Nanobody replacements at the surface of a Micrococcus DUF6318 protein

A loop glutamate with leucine and valine for neighbours was the most distinctive residue of the site on the target, a DUF6318 family protein from Micrococcus. All structures and binding outcomes here came from computation, and none was measured.

Target sequence: MPKPEMPAAMKEETKEGAEAAIRYFWEATYFLQQTGEPQPLQEVSGKTCKFCEQYKQSMTGLYENDGWMSGDGPSITSMATQPSTDGYIATLLIDLSPETARDSKGKILPGGEVSASPESPWIAELSYSSDLGHWVVDSMTLESPAG

Starting nanobody: QVQLQESGGGLVMTGGSLRLSCAVSGRTFGIKTMAWFRQAPGKEREFVSGMNWRGGSAYSADSVKDRFTISRDKTKNTVYLQMNSLKPEDTAVYYCAAGLQRFPVMLLSPDNVDYWGQGTQVTVSS

Folding the sequences together gives this model.
């Protein structure tokens, strides 16, 4: 599986750059899931991203124990991006494919199956890092209306 | 935002059974996984049993496999741990936990769950 490359647009301090960072984030998440390599996700992860930390730790742990994940990856089906105080906030609908954790021989690990989650609603918070020269994801969370 | 309250702990004889309950309240929309963890004196908190919130898939650690079963009451926001054939080494504080990320249940650990209950003591006597 080829390593995703950071898109040039992600380096531009624009709305389109922030949106490119969101797409790169999900590609990097899928790359980590399929290869055990966290570096692309680390590049786009802001310091406050709890999703980023939990996902990196969990997937590298699986690979360190000779496991791996099979699955077709996420697909962004909707994105609406609005300005925020420090960058942008985006609302996303994401189709999450079924995923399966497997041992080194490709056999399904007990407790390893994850069902599809279609049209999953997410909120992304992004800021531009002048030190890094590109956008980072500060938060990626599942969102629902307050009751 | 999510509150977890365990109950049902206590003292039980070796070979006995006990059922723990975890009442789940608050903003439950985002819960993806539920699990039971335990911590014996002087030991790290360890995974016991877990399940997907919606799919019903369940998994238990090898040390309790075939003796402990996690389940959910579909009409209530309540998760159970049925504990059979109890042994002195099962003595621990048992914690209910909820995770917001869509992880395989076998990967659940203290580092990737998001909410914890206060715990309930289970003591298994000889």
């Amino acid at each position: 599986m080829p390593k995703p490359e950071m898109p040039a647009a992600m380096k531009e301090e624009t709305k389109e750059g922030a949106e490119a960072a969101i797409r790169y984030f999900w590609e990097a998440t899928y790359f980590l899931q399929q290869t055990g390599e966290p570096q692309p996700l680390q590049e786009v992860s802001g310091k406050t991203c709890k999703f980023c930390e939990q996902y990196k730790q969990s997937m590298t742990g699986l690979y360190e124990n000779d496991g791996w994940m099979s699955g077709d990856g996420p697909s962004i089906t909707s994105m609406a991006t609005q300005p925020s105080t420090d960058g942008y906030i985006a609302t996303l609908l994401i189709d999450l494919s079924p995923e399966t954790a497997r041992d080194s021989k490709g056999k399904i690990l007990p407790g390893g199956e994850v069902s599809a989650s279609p049209e999953s609603p997410w909120i992304a918070e992004l800021s531009y890092s002048s030190d890094l020269g590109h956008w980072v994801v500060d938060s990626m969370t599942l969102e629902s209306p307050a009751g | 935002q999510v509150q977890l309250q365990e109950s049902g702990g206590g003292l039980v004889m070796t070979g006995g059974s006990l059922r723990l309950s975890c009442a789940v309240s608050g903003r439950t929309f985002g819960i993806k996984t539920m699990a039971w963890f335990r911590q014996a004196p002087g030991k790290e908190r360890e995974f016991v049993s877990g399940m997907n919130w919606r799919g019903g898939s369940a998994y238990s650690a090898d040390s309790v496999k075939d003796r402990f079963t996690i389940s959910r009451d579909k009409t209530k926001n309540t998760v159970y741990l049925q504990m059979n054939s109890l042994k002195p080494e099962d003595t621990a504080v048992y914690y209910c936990a909820a995770g917001l990320q869509r992880f395989p249940v076998m990967l659940l650990s203290p580092d990737n769950v998001d909410y914890w209950g206060q715990g309930t003591q289970v003591t298994v006597s000889s």

Numbering is sequential along each chain and follows no antibody scheme. Residues belong to the nanobody unless assigned to the target. Each variant was made from, and compared with, the best design so far, called the reference.

The first variant was p.Arg27Ile + p.Tyr59Leu + p.Leu107Ala + p.Asp114His. Arg27 had been peripheral, Tyr59 lay on target Pro110 and Gly111, Leu107 met target Leu62, and Asp114 formed a salt bridge with target Lys50 and a hydrogen bond with target Gln54. Predicted binding was greatly reduced. No reliable pose emerged, so contacts could not explain the loss.

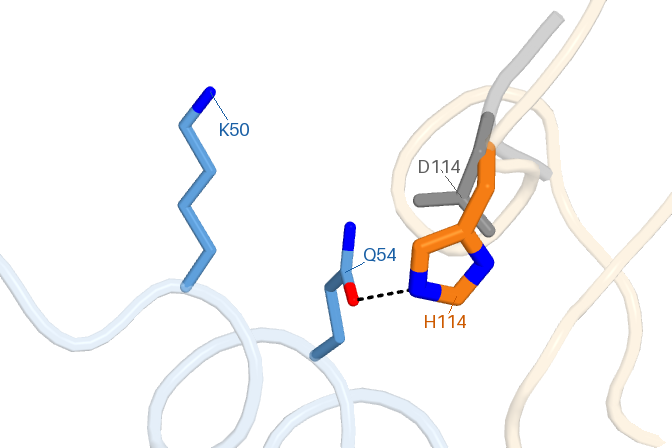
The replacement p.Asp114His near target Lys50 and Gln54, with the old side chain gray, the new one orange and target residues blue. These views use one predicted model apiece and draw its polar contacts as dashes; the text goes by what most predictions agree on, which may be fewer bonds.

In p.Lys32Gly + p.Phe103Leu, the lysine had only grazed the target, while the CDR3 phenylalanine rested on the target's helical Gln54, Tyr55, Ser58 and Met59. The pair was predicted to boost binding and became the reference. Leu103 kept target Tyr55 and Ser58, and Gly32 made no lasting contact. Elsewhere, Arg27 paired with target Glu143, Phe29 reached target Pro121, and Gly55 formed a backbone hydrogen bond with target Ser115. Less bulk at either position may have let CDR1 and CDR2 settle closer.

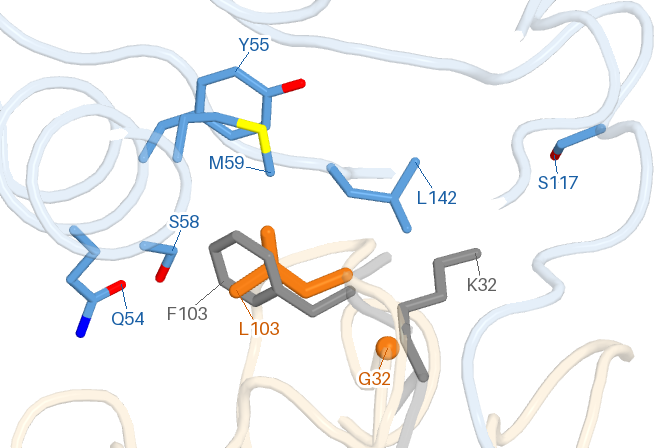
The replacements p.Phe103Leu + p.Lys32Gly with target Tyr55, Ser58, Ser117 and Leu142.

Next came p.Gln101Tyr + p.Val105Ser + p.Leu107Ser + p.Asn112His. Gln101 had hydrogen-bonded to target Gln54 and the target Phe51 backbone, Val105 to target Gly111, and Asn112 to target Ser58, while Leu107 covered target Leu62. The variant was far inferior by the score and could not be placed reliably. Larger rings may have disrupted polar contacts along the helix, while the serines gave up nonpolar surface.

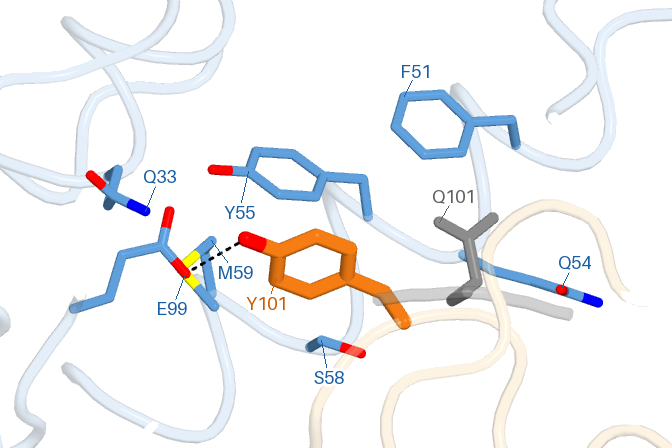
The replacement p.Gln101Tyr among target Phe51, Gln54, Tyr55 and Ser58.

The variant p.Phe29Leu + p.Tyr59Ala replaced two rings, the first lying against target Pro121 and Leu142 through Ser144, the second against target Pro110 and Gly111. Predicted binding was reduced. Leu29 met target Ser144 and Pro145, Ala59 retained only target Pro110, and Met106 lost its packing and backbone bond with target Gly111. One or both rings probably helped seat the loops.

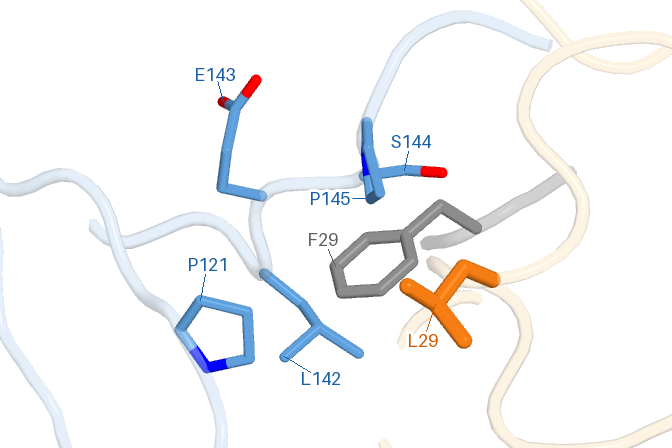
The replacement p.Phe29Leu with target Pro121 and Leu142 through Pro145.

With p.Gly55His + p.Gln101Ser, the changes fell on the glycine bonded to target Ser115 and the glutamine bonded to target Phe51 and Gln54. They were predicted to diminish binding sharply. His55 leaned on target Ser115 without the backbone bond, Gly56 also lost its bond there, and Ser101 scarcely reached target Gln54. Losing hydrogen bonds in two loops was the likely cost.

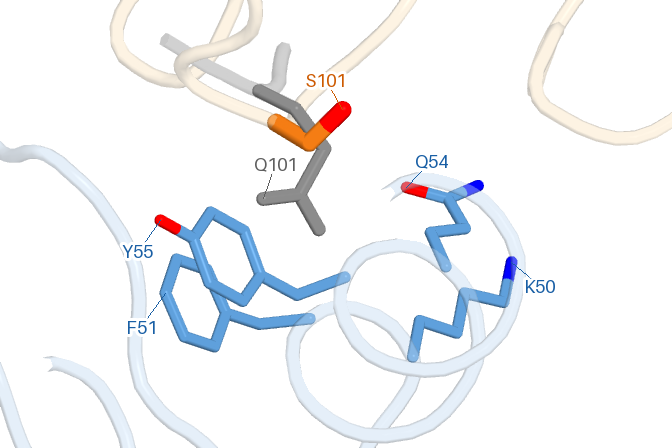
The replacement p.Gln101Ser beside target Lys50, Phe51, Gln54 and Tyr55.

The set p.Arg27Asn + p.Arg102Tyr + p.Pro104Leu + p.Leu107Thr followed. Arg102 had lain across target Leu96 and Val114, bonded to the backbones of target Ser97 and Ser115, and formed a salt bridge with the loop glutamate, target Glu99. Pro104 fitted against target Met69, Ala101, Gly112 and Val114, while Arg27 and Leu107 met target Glu143 and Leu62, respectively. The set was predicted to be very harmful. Tyr102 found target Phe51, Tyr55, Leu96 and Trp122, Leu104 met target Met59 and Met69, and Arg54 took over target Glu99. Nonpolar packing apparently could not repay the lost polar network, although all four replacements may have contributed.

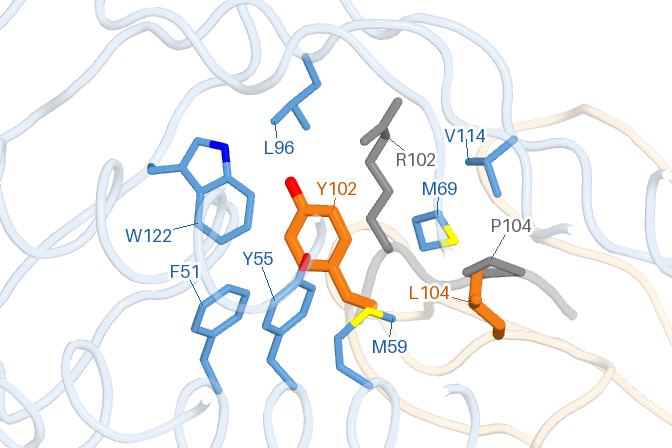
The replacements p.Arg102Tyr + p.Pro104Leu with target Phe51, Tyr55, Met69, Leu96 and Trp122.

In p.Gly56Asp + p.Gln101Pro + p.Arg102Tyr + p.Asn112Phe, the old residues had made polar contacts with target Ser115, Gln54, Glu99 and Ser58, respectively. Predicted binding was strongly reduced. Asp56 bonded to target Ser115, and Tyr102 to target Ser117 while packing against target Leu96, Val114 and Trp122. Pro101 touched target Leu142, and Phe112 target Gln54 and Gln57. Neither of those two side chains can hydrogen-bond to the helix, which probably compounded the loss of the arginine.

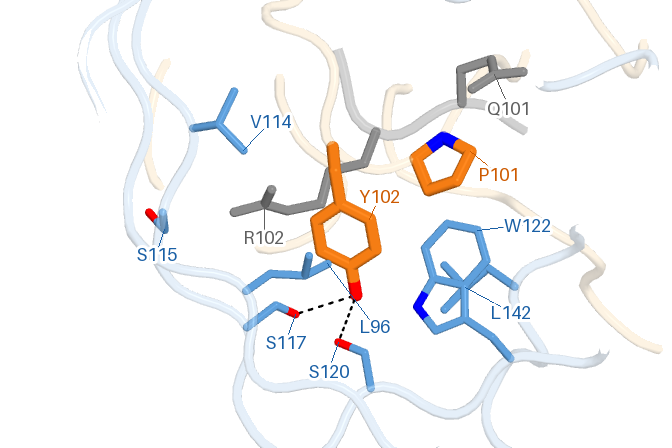
The replacements p.Arg102Tyr + p.Gln101Pro with target Leu96, Val114, Ser117, Trp122 and Leu142.

The pair p.Arg27Lys + p.Gly30Ser altered the partner of target Glu143 and a glycine that brushed target Leu142. Predicted binding was essentially unchanged, and the reference stayed. Both new residues made only glancing contact, and Phe29 left target Pro121, suggesting that this contact and the salt bridge contributed little.

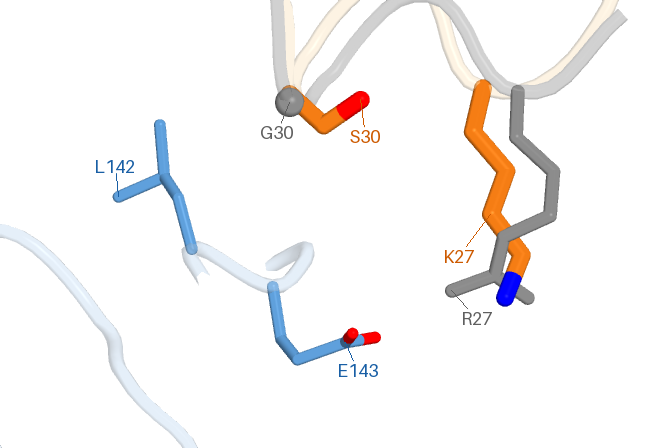
The replacements p.Arg27Lys + p.Gly30Ser near target Leu142 and Glu143.

Then came p.Ala58Ser + p.Gln101Ser + p.Leu103Phe + p.Met106Gln. Ala58 had been marginal, Gln101 and Leu103 faced the target helix, and Met106 lay along target Leu109 through Gly111, bonding to the glycine's backbone. The variant was inferior by the score. In a shifted pose, Ser101 bonded to the target Gln54 backbone, Phe103 kept only target Ser58, and Gln106 lost target Gly111. New CDR2 contacts, including Arg54 with target Glu99, may have partly compensated.

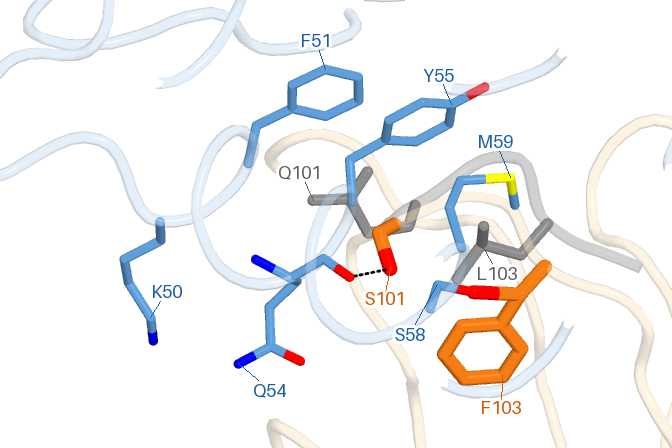
The replacements p.Gln101Ser + p.Leu103Phe with target Phe51, Gln54, Tyr55 and Ser58.

The variant p.Arg102Phe + p.Asp114Tyr put rings in place of the partners of target Glu99 and Lys50. It was predicted to diminish binding greatly. Phe102 sat among target Trp26, Phe51, Leu96 and Trp122, and Tyr114 against target Lys50 and Gln54. Both salt bridges and some CDR2 hydrogen bonds disappeared, again suggesting that aromatic packing was a poor substitute for Arg102.

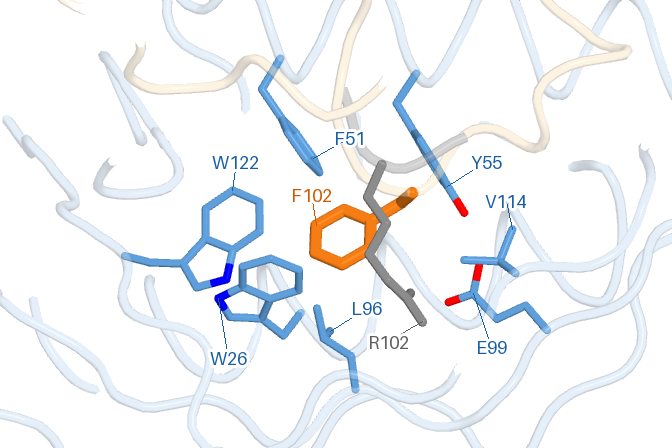
The replacement p.Arg102Phe among target Trp26, Phe51, Leu96, Glu99 and Trp122.

In p.Ser57Gly + p.Gln101Phe + p.Met106Tyr + p.Asn112Asp, the serine had bonded to the backbone of target Gly112 and Glu113, Met106 lined the same loop, and Gln101 and Asn112 held the helix. Predicted binding was severely reduced. Without a trustworthy pose the cause remained open, though both surfaces may have been disturbed.

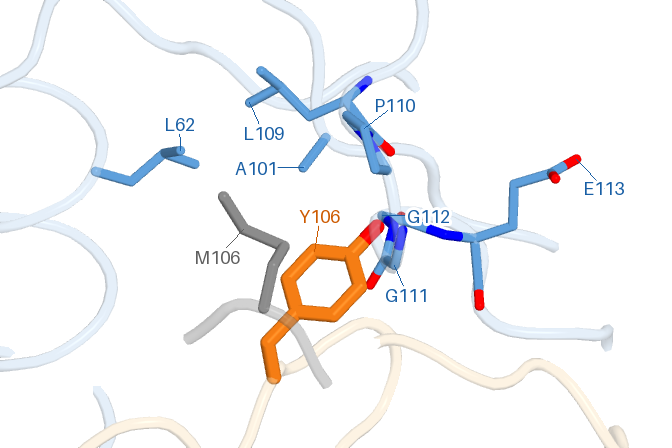
The replacement p.Met106Tyr, laid onto the reference pose, near target Leu109 through Glu113.

The set p.Phe29Leu + p.Gly30Phe + p.Arg54Ile + p.Val105Ser changed the ring against target Leu142, two residues that skimmed that leucine, and the valine bonded to target Gly111. It was far inferior by the score. Leu29 had no stable contact, Phe30 reached target Pro121, and Ser105 kept the backbone bond to target Gly111 while adding one from its side chain. That gain apparently could not offset lost packing, perhaps that of Phe29.

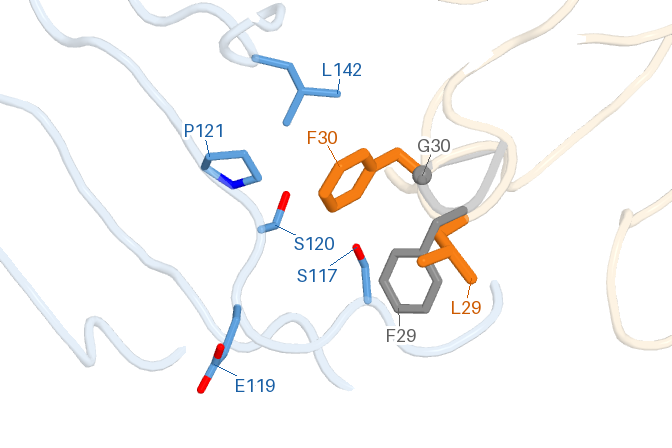
The replacements p.Phe29Leu + p.Gly30Phe near target Pro121 and Leu142, with the old binder laid onto the new pose.

With p.Arg54His + p.Ser57Asp + p.Asp111Tyr + p.Asp114Pro, two fringe residues changed alongside Ser57, bonded to target Gly112 and Glu113, and Asp114, paired with target Lys50. Predicted binding was improved, and this became the reference. Asp57 packed against target Val114 and Ser115 and hydrogen-bonded to that serine's backbone and side chain, a natural role for a carboxylate. The other three made little or no contact. Phe29 moved to target Thr141, Gly30 formed a backbone bond with target Leu142, and Leu100 met target Lys50. The salt bridges of Arg27 and Asp114 were gone and thus seemed dispensable. Asp57 was a plausible source of the gain, but was never tested alone.

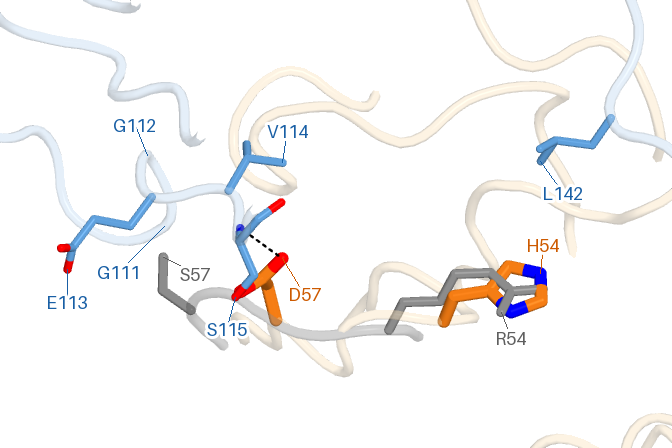
The replacements p.Ser57Asp + p.Arg54His with target Gly111 through Ser115 and Leu142.

The pair p.Asp57Ser + p.Leu103Asn replaced that aspartate on target Ser115 and the leucine on target Gln54, Tyr55 and Ser58. It was predicted to be highly harmful. The pose moved, Ser57 merely brushed target Glu113, Asn103 turned to target Glu99 and Val114, and Pro104 left target Met69 and Ala101. A polar residue at 103 may have drawn CDR3 out of register.

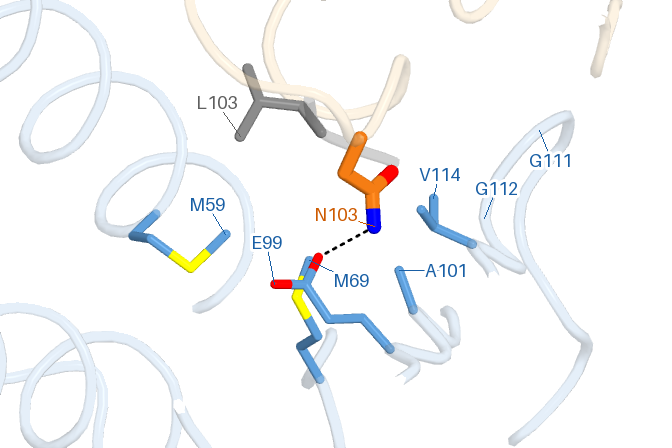
The replacement p.Leu103Asn with target Met69, Glu99, Ala101 and Val114.

In p.Arg27Lys + p.Thr33Ser + p.Tyr59Leu + p.Tyr115Ser, only Tyr59 had made substantial contact, with target Pro110 and Gly111. Predicted binding was greatly reduced. Leu59 kept both partners, so local contacts did not explain the result. However, Asp57 lost its bonds to target Ser115 and approached the like-charged target Glu113, suggesting an indirect effect on CDR2.

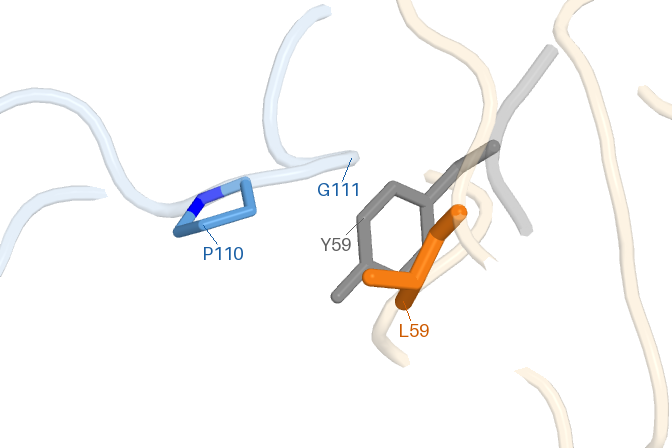
The replacement p.Tyr59Leu beside target Pro110 and Gly111.

The variant p.Asp57Thr + p.Tyr111Lys exchanged the aspartate on target Val114 and Ser115 and a tyrosine that grazed target Gln57. It was far inferior by the score. Thr57 held no persistent contact, Lys111 stayed marginal, and Phe29 left target Thr141. Losing the aspartate's hydrogen bonds was the simplest explanation, though the added positive charge could also have mattered.

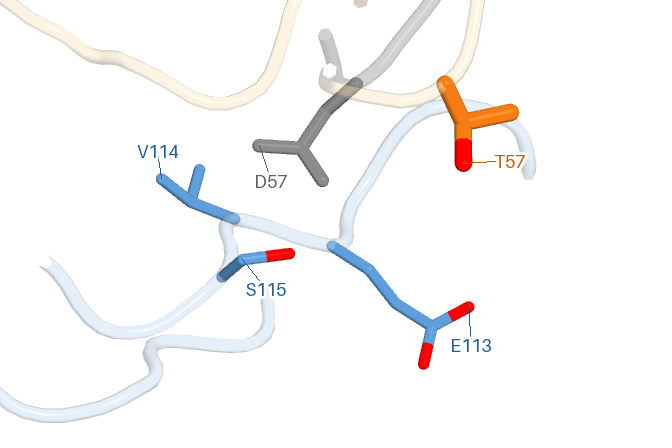
The replacement p.Asp57Thr near target Glu113, Val114 and Ser115.

The best design overall carried p.Lys32Gly + p.Arg54His + p.Ser57Asp + p.Phe103Leu + p.Asp111Tyr + p.Asp114Pro. It was far superior to the starting nanobody by the score, with a confidently modelled interface.

Final sequence: QVQLQESGGGLVMTGGSLRLSCAVSGRTFGIGTMAWFRQAPGKEREFVSGMNWHGGDAYSADSVKDRFTISRDKTKNTVYLQMNSLKPEDTAVYYCAAGLQRLPVMLLSPYNVPYWGQGTQVTVSS

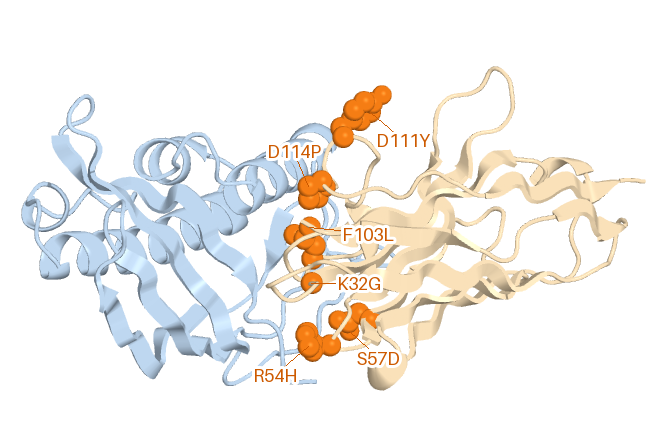
The whole final complex, with the target pale blue, the binder pale orange and side chains that differ from the start as orange spheres.

The predictions favored a CDR3 with arginine at 102 for target Glu99 and the nearby backbone, amides at 101 and 112 to hydrogen-bond with the target helix, and leucines at 103 and 107 to pack against it. Proline suited 104, while Val105 and Met106 presented their backbone to target Gly111. Outside CDR3, they favored aspartate at 57 facing target Ser115 and aromatic rings at 29 and 59.

The changes to avoid, by the same predictions, were rings at 101 or 102, serine or proline at 101, asparagine at 103, and smaller side chains at 29, 59 or 107, although each was tried only alongside other replacements. Overall, the modelled site rewarded hydrogen bonds to its loop backbone and snug packing along its helix more than salt bridges at its rim.